**Computed trials of a nanobody against a DUF3168 domain-containing protein**

One helix of the target presents an arginine that the starting nanobody engages from several consecutive residues of its third loop, both through its own backbone and through an acidic side chain. The target is the DUF3168 domain-containing protein from Hyphomicrobiales. No laboratory affinity measurements support anything below; structures and outcomes alike are computed predictions.

Target sequence: MSAPSHELVGLATARLRTYAPLTALIGANRVFLRVPDEERPPYVAMGEAVTRRSDVTCRRSTTVDLTVHAYSISSNSLQDVRAIADAVATALHDYPLALPTKRLVTLEHHGERVFYDVDGITGHAVVDFAAIIETP

Starting nanobody sequence: EVQLVESGGGLVQAGESLRLSCAASGSISDLYLAGWYRQPPGKQREGVAAISDDGSTDYAESVKGRFAISKANAKNTVYLQMNSLRPEDTAVYYCKVFTASDDYWGQGTQVTVSS

A model of the two together, with the target as the first chain:
Amino acid sequence: MSAPSHELVGLATARLRTYAPLTALIGANRVFLRVPDEERPPYVAMGEAVTRRSDVTCRRSTTVDLTVHAYSISSNSLQDVRAIADAVATALHDYPLALPTKRLVTLEHHGERVFYDVDGITGHAVVDFAAIIETP
Amino acid sequence: EVQLVESGGGLVQAGESLRLSCAASGSISDLYLAGWYRQPPGKQREGVAAISDDGSTDYAESVKGRFAISKANAKNTVYLQMNSLRPEDTAVYYCKVFTASDDYWGQGTQVTVSS
């Protein structure tokens, strides 16, 4: 069982790692499936991928909600983390990820939330996506 | 930095078997997902098989029952066993490995199946 969410997360991560507008903002090799200990912003971390039951189940499809997290430290503003979030949204919205054993039908950006983390200094964005994935 | 080297390709007759290997130059103990893709002559690259970090596998419909993906973590290697080969399996085969911090492609190995 290679779950649709597992393939989606892997390929979305690879896409983000190679998307030049994003790497220009955060640097190379700064998109993580698991954030290294004591990693300092800026970076992007893959969030939860939640499988939902599809309303249109006759095509063997699965809906996956994917979150992507961006972090940046700026002295008085959330502008840096907003720019990172926009690059993430642009990289993935409608992007045709070539999943190894599934077919990606849609991948849509659904919105984001931008705020300071509990430490009061780290800007944090949560970028939401919904994917429809068919299993042959 | 990790590099992947595919091997095991070649020319075979229809019905025969090949085993492809994808050896990593460094540890892939934090592997999240590995897959095999292929690019047939004149066509776009297409997915073939995947193996997850928990060992679960899946396959494209066209190869299901004939191909088997596996991994040997101690050897940092991912395998694709290809049985009952057909002329339409002719392609350059690529492995892809996704880890916690990076992802890697192999250079590709040619598989040619003659009738």

Numbering is sequential along each chain. The arginine is target R17. In the starting model, the binder's T99, A100, S101 and D102 in CDR3 each make a backbone hydrogen bond to it, and D103 adds a salt bridge. Beside them, binder F98 lies against target G10, L11 and A14. In CDR1, binder Y32 covers target H6, V9, G10 and L33. CDR2 reaches the target's N-terminus and K102, while framework residues Y37 and V48 meet the loop around A98 and P100. Each trial below is compared with the running best, which at first is the starting design.

1. Trial 1 makes three changes together: Y32L in CDR1, and S56T and D58G in CDR2. The variant is far inferior by the score, and the running best stays. Before the changes, Y32 hydrogen-bonds to target H6 and packs against H6, V9, G10 and L33; S56 touches M1; D58 pairs with K102. The variant has no reliable predicted placement, so its new contacts cannot be read. Losing an aromatic ring and a negative charge may both matter, but the trial cannot separate them.

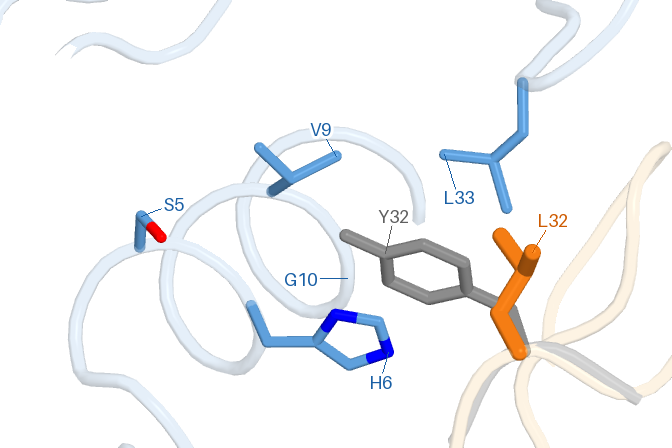
Y32L, with the old side chain in gray, the new one in orange and target residues H6, V9, G10 and L33 among those in blue. Only one of the repeated predictions is pictured each time, with dashes for its possible hydrogen bonds; the discussion ignores those that don't recur across predictions.

2. Trial 2 makes one change, A100L, in CDR3. It is expected to reduce affinity greatly, and the running best is kept. A100 sits between target R17 and L33, bonding to both through its backbone. The model offers no trustworthy pose for the leucine variant. A plausible inference is that the bulkier side chain does not fit where the loop backbone lies so close to the target.

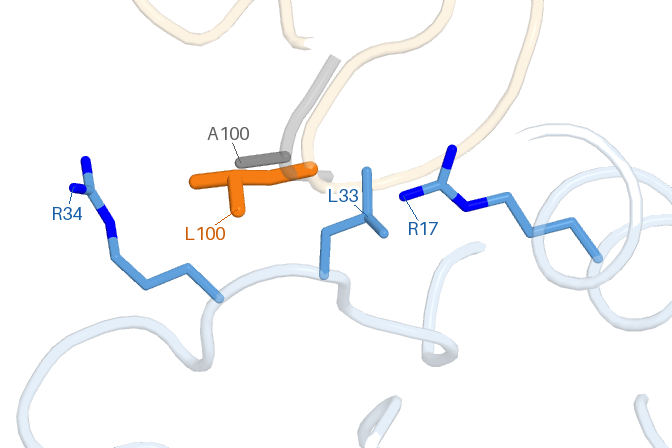
A100L, laid onto the earlier design's pose, with target residues R17, L33 and R34.

3. Trial 3 changes S56 in CDR2 to alanine, S56A. The score is essentially level, and the change is not carried forward. Serine rests against target M1, and alanine does the same. The serine hydroxyl therefore appears to contribute little here, which suits a contact with a nonpolar methionine.

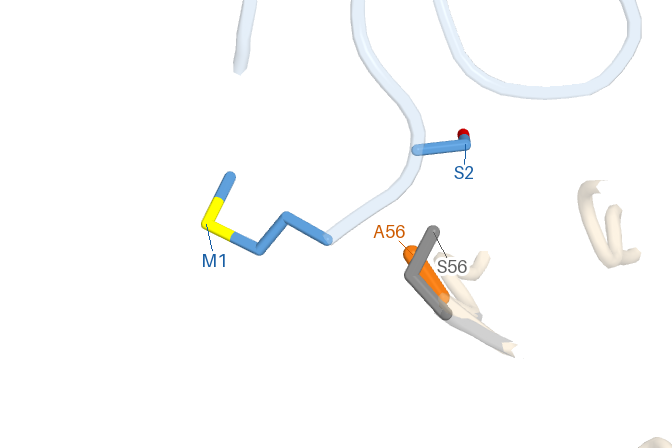
S56A, with target residues M1 and S2.

4. Trial 4 returns to position 100 with A100S. This variant is superior by the score and becomes the running best, so S100 is carried forward. Its listed contacts are the same as alanine's: backbone hydrogen bonds to target R17 and L33. Serine is still small, but the contacts do not explain why it scores better.

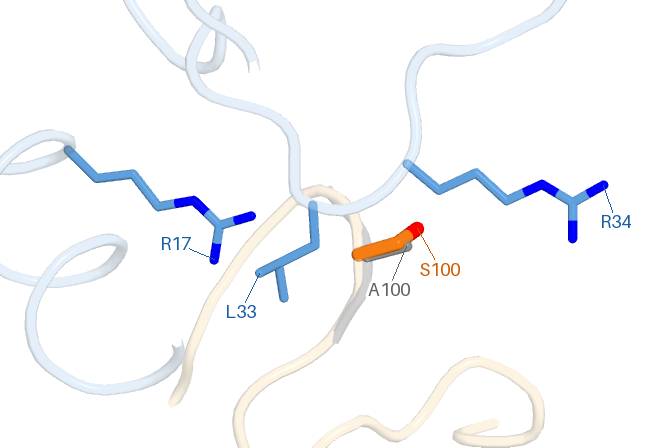
A100S, with target residues R17, L33 and R34.

5. Trial 5 makes the change Y32F in CDR1. No real difference in affinity is expected, and Y32 is retained. Phenylalanine loses the side-chain hydrogen bond to target H6 but keeps the backbone one, along with the packing on H6, V9, G10 and L33. The likely reading is that the aromatic ring matters more than the hydroxyl.

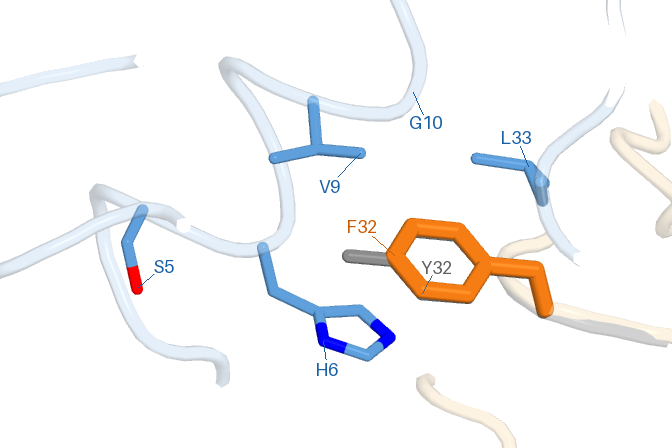
Y32F, with target residues H6, V9, G10 and L33.

6. Trial 6 makes the change F98I in CDR3. It is expected to enhance affinity, and I98 joins S100 in the running best. Phenylalanine packs on target G10, L11 and A14; isoleucine keeps G10 and L11 but gives up A14. Elsewhere, binder S52 gains a hydrogen bond to S2, D58 a contact with S2, and K96 a contact with L11. Perhaps a smaller, still greasy side chain suits this nonpolar patch better than a ring.

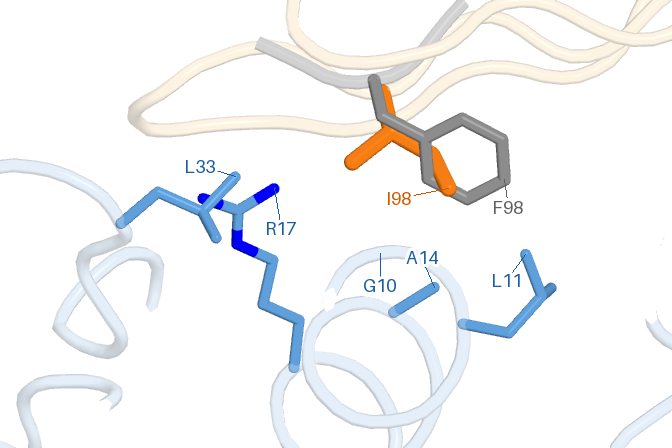
F98I, with target residues G10, L11 and A14 among those drawn.

7. Trial 7 combines L33I in CDR1, Y59F in CDR2 and S100T in CDR3. The result is far inferior by the score, and none of the three is kept. L33 had packed on target H6 and E7, Y59 had only grazed T101, and S100 had held its backbone bonds to R17 and L33. No dependable pose is predicted, so the contacts cannot show which change is responsible.

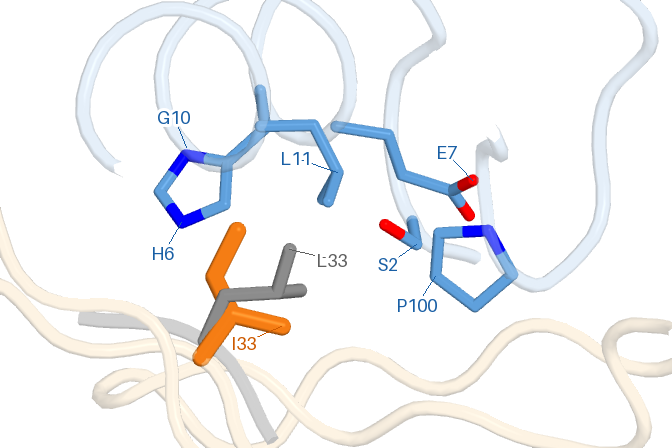
L33I, laid onto the earlier design's pose, with target residues H6, E7, G10, L11 and P100 among those drawn.

8. Trial 8 makes the change Y59S in CDR2. It scores about level with the running best, which remains in place. Tyrosine and serine alike make only marginal contact with target T101, so a large side chain seems to earn little here. The model also loses the S52 hydrogen bond and the D58 contact with target S2, without a clear penalty.

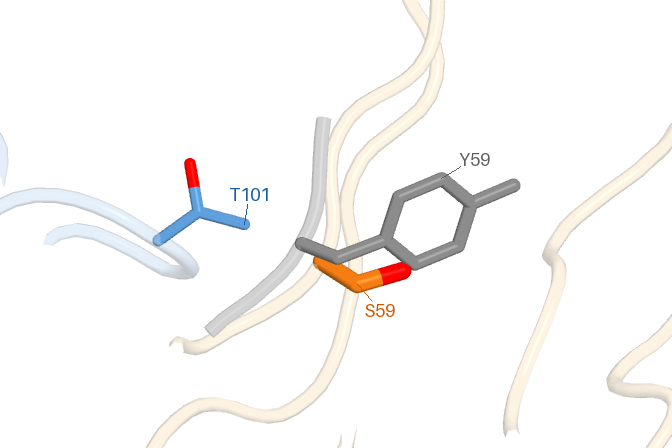
Y59S, with target residue T101.

9. Trial 9 combines S52T and Y59S in CDR2 with S101Y in CDR3. The set is superior by the score, and all three changes enter the running best. T52 exchanges a hydrogen bond to target S2 for packing on it, and still packs on H6. S59 remains peripheral. Y101 reaches furthest: where serine touched only F32, tyrosine packs on F32 and P36, hydrogen-bonds to R34 and makes a backbone bond to R17. Binder E61 also gains P136, while Y32 loses its side-chain bond to H6. An aromatic side chain with a polar end plausibly suits this mixed surface, but the trial does not isolate Y101 from T52.

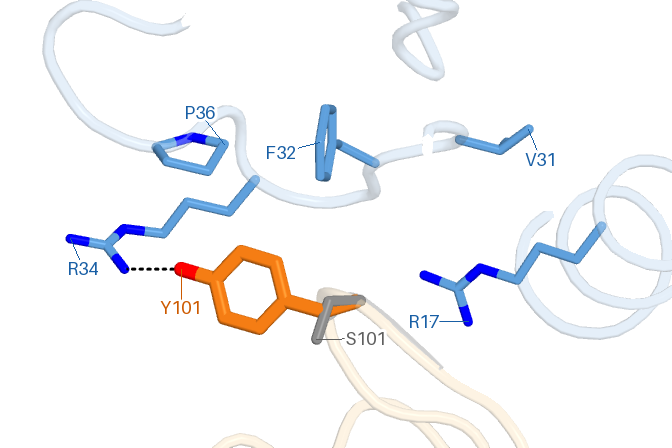
S101Y, with target residues R17, F32, R34 and P36 among those drawn.

10. Trial 10 combines L33F in CDR1 with S100R and Y101W in CDR3. It is expected to reduce affinity greatly, and the running best is unchanged. F33 exchanges target E7 for G10, L11 and P100, and W101 keeps F32 and P36 but loses the hydrogen bond to R34. R100 places a positive charge near R34, also positive. That repulsion is a reasonable suspect, though the three changes are not separated.

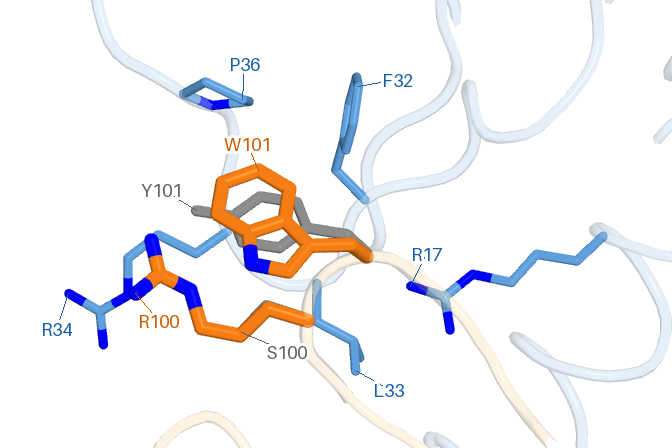
Y101W and S100R, with target residues R17, F32, L33, R34 and P36.

11. Trial 11 combines Y32S in CDR1, S56Y in CDR2 and D102I in CDR3. It is inferior by the score, and no change is kept. S32 loses the backbone bond to target H6 and nearly all the packing that tyrosine provided. Y56 moves onto A3, while I102 keeps its backbone bond to R17 and adds N29. The T57 bond to M1 and the E61 contact with P136 also disappear. Loss of the ring at position 32 is a likely contributor, not a proven cause.

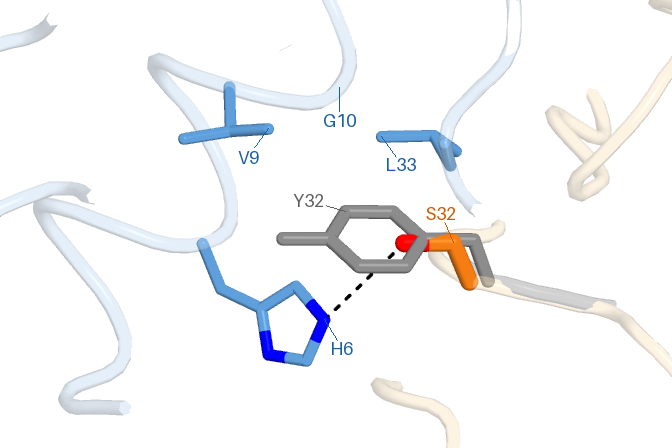
Y32S, with target residues H6, V9, G10 and L33.

12. Trial 12 makes the change T57Q in CDR2. Predicted affinity is practically unchanged, and T57 stays. Threonine bonds backbone to backbone with target M1 and S2; glutamine retains only the M1 bond, and binder L33 no longer packs on E7. The longer polar side chain brings no listed contact of its own, which fits the lack of gain.

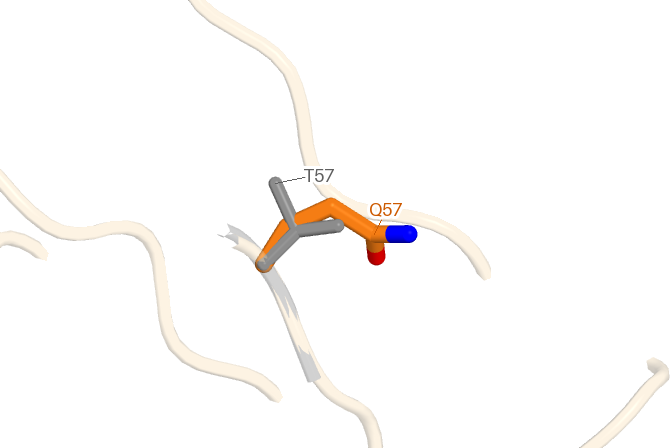
T57Q, with no target residue close enough to be drawn.

13. Trial 13 combines D58N in CDR2 with S100A and D102S in CDR3. The variant is neither clearly superior nor clearly inferior, and the running best stands. N58 replaces the salt bridge to target K102 with a hydrogen bond to T101. A100 and S102 keep their backbone bonds, although T57 loses its bond to M1. Polar contact may partly stand in for charge at position 58, but opposing effects within the set could be hidden.

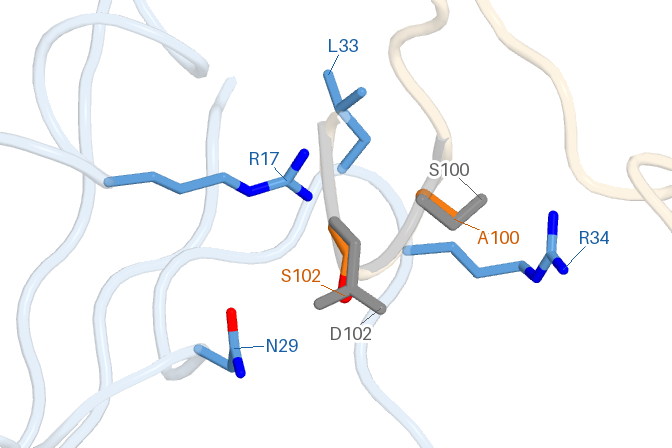
S100A and D102S, with target residues R17, N29, L33 and R34.

14. Trial 14 makes the change D102W in CDR3. The score barely distinguishes it from the running best, and D102 remains. Aspartate and tryptophan both bond to target R17 through the backbone, so the side chain seems to matter little. Y101 loses its own backbone bond to R17 in this model, without a clear cost.

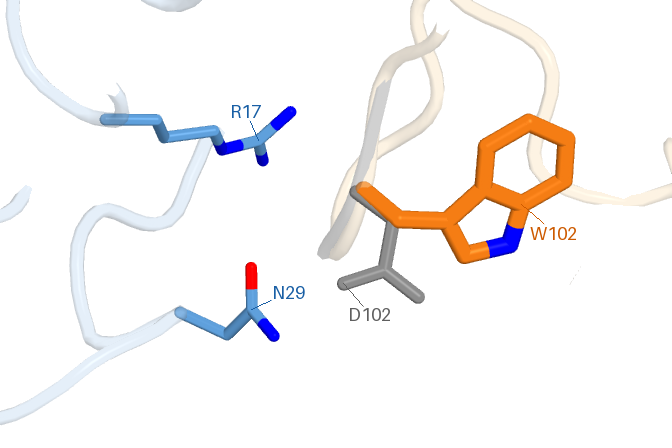
D102W, with target residues R17 and N29.

15. Trial 15 makes the change D58Y in CDR2. Affinity is expected to stay about the same, and D58 is retained. Tyrosine gives up the salt bridge to target K102 and the contact with M1, packing instead on A3 and T101. Y32 regains a side-chain bond to H6, while D53 loses its bond to H6 and T57 its bond to M1. Aromatic packing may offset the lost charge pairing.

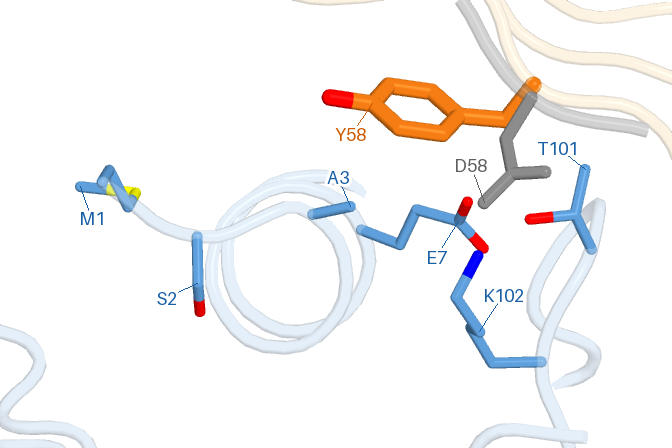
D58Y, with target residues M1, A3, T101 and K102 among those drawn.

16. Trial 16 combines Y32G in CDR1, S56A in CDR2 and D102P in CDR3. The variant is far inferior by the score and is set aside. Y32 had covered target H6, V9, G10 and L33, and D102 had bonded to R17 through its backbone. No pose can be trusted for the variant. S56A was neutral alone in an earlier background, so suspicion falls on the other two, with glycine's missing ring a plausible part of the loss.

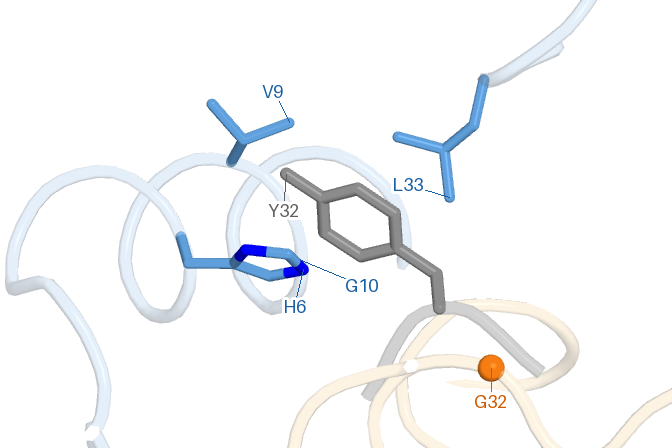
Y32G, laid onto the earlier design's pose, with target residues H6, V9, G10 and L33.

17. Trial 17 makes the change D103E in CDR3. It is expected to reduce affinity, and D103 is kept. Glutamate still packs on target A14 but loses the salt bridge with R17, and Y101 loses its backbone bond to the same arginine. Both side chains are acidic, so the extra length, not the charge, is the likely problem.

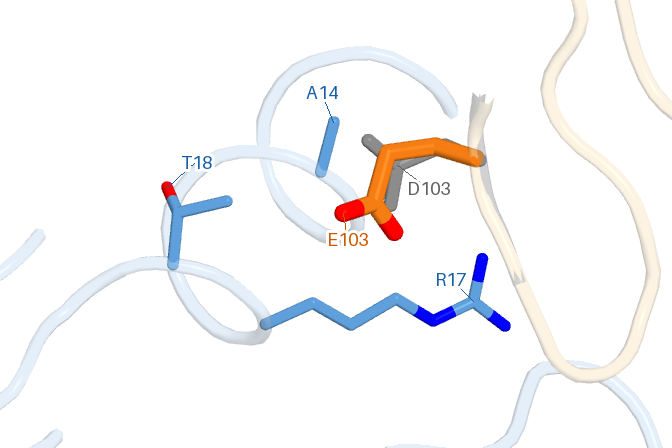
D103E, with target residues A14, R17 and T18.

The overall best is the design from trial 9, carrying S52T, Y59S, F98I, A100S and S101Y. By the score it is far superior to the start.

Final nanobody sequence: EVQLVESGGGLVQAGESLRLSCAASGSISDLYLAGWYRQPPGKQREGVAAITDDGSTDSAESVKGRFAISKANAKNTVYLQMNSLRPEDTAVYYCKVITSYDDYWGQGTQVTVSS

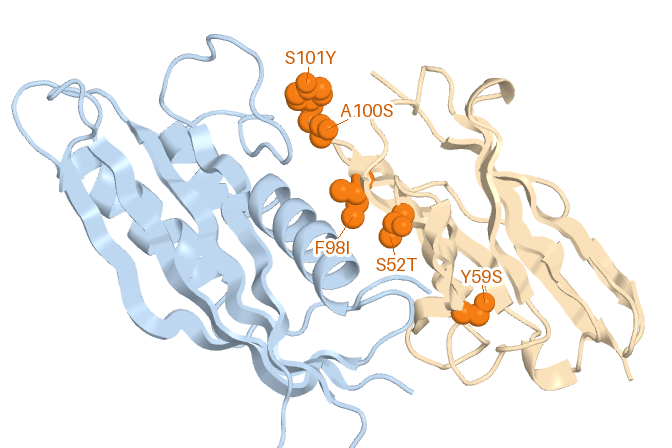
The whole final complex, with the target in pale blue, the binder in pale orange and the side chains that differ from the start as orange spheres.

What the predictions favor against this target is a CDR3 that lies close to R17 and ends in a well-placed acid. Position 103 wants aspartate; the longer glutamate loses the salt bridge. Position 100 wants a small residue, with serine ahead of alanine when tested alone, though a mixed set containing alanine later scored level. Leucine fails there by itself, and the sets containing threonine or arginine also fare badly. Position 98 favors isoleucine over phenylalanine against G10 and L11. Tyrosine at 101 is promising for F32, R34 and P36, but its benefit was never isolated.

In CDR1, position 32 wants an aromatic ring over H6, V9, G10 and L33. Phenylalanine matches tyrosine, while leucine, serine and glycine appear only in losing sets. Leucine at 33 is the cautious choice, since its replacements were tested only in losing combinations.

Other positions are more forgiving. Residue 102 bonds through its backbone and tolerates tryptophan, though sets with isoleucine or proline lose. Position 58 accepts tyrosine, and asparagine within a level set, so its salt bridge to K102 seems dispensable. Positions 56, 57 and 59 each tolerate at least one substitution. The things to avoid are bulk at 100, added positive charge near R34, and loss of the ring at 32; the last two rest on combined changes and remain inferences.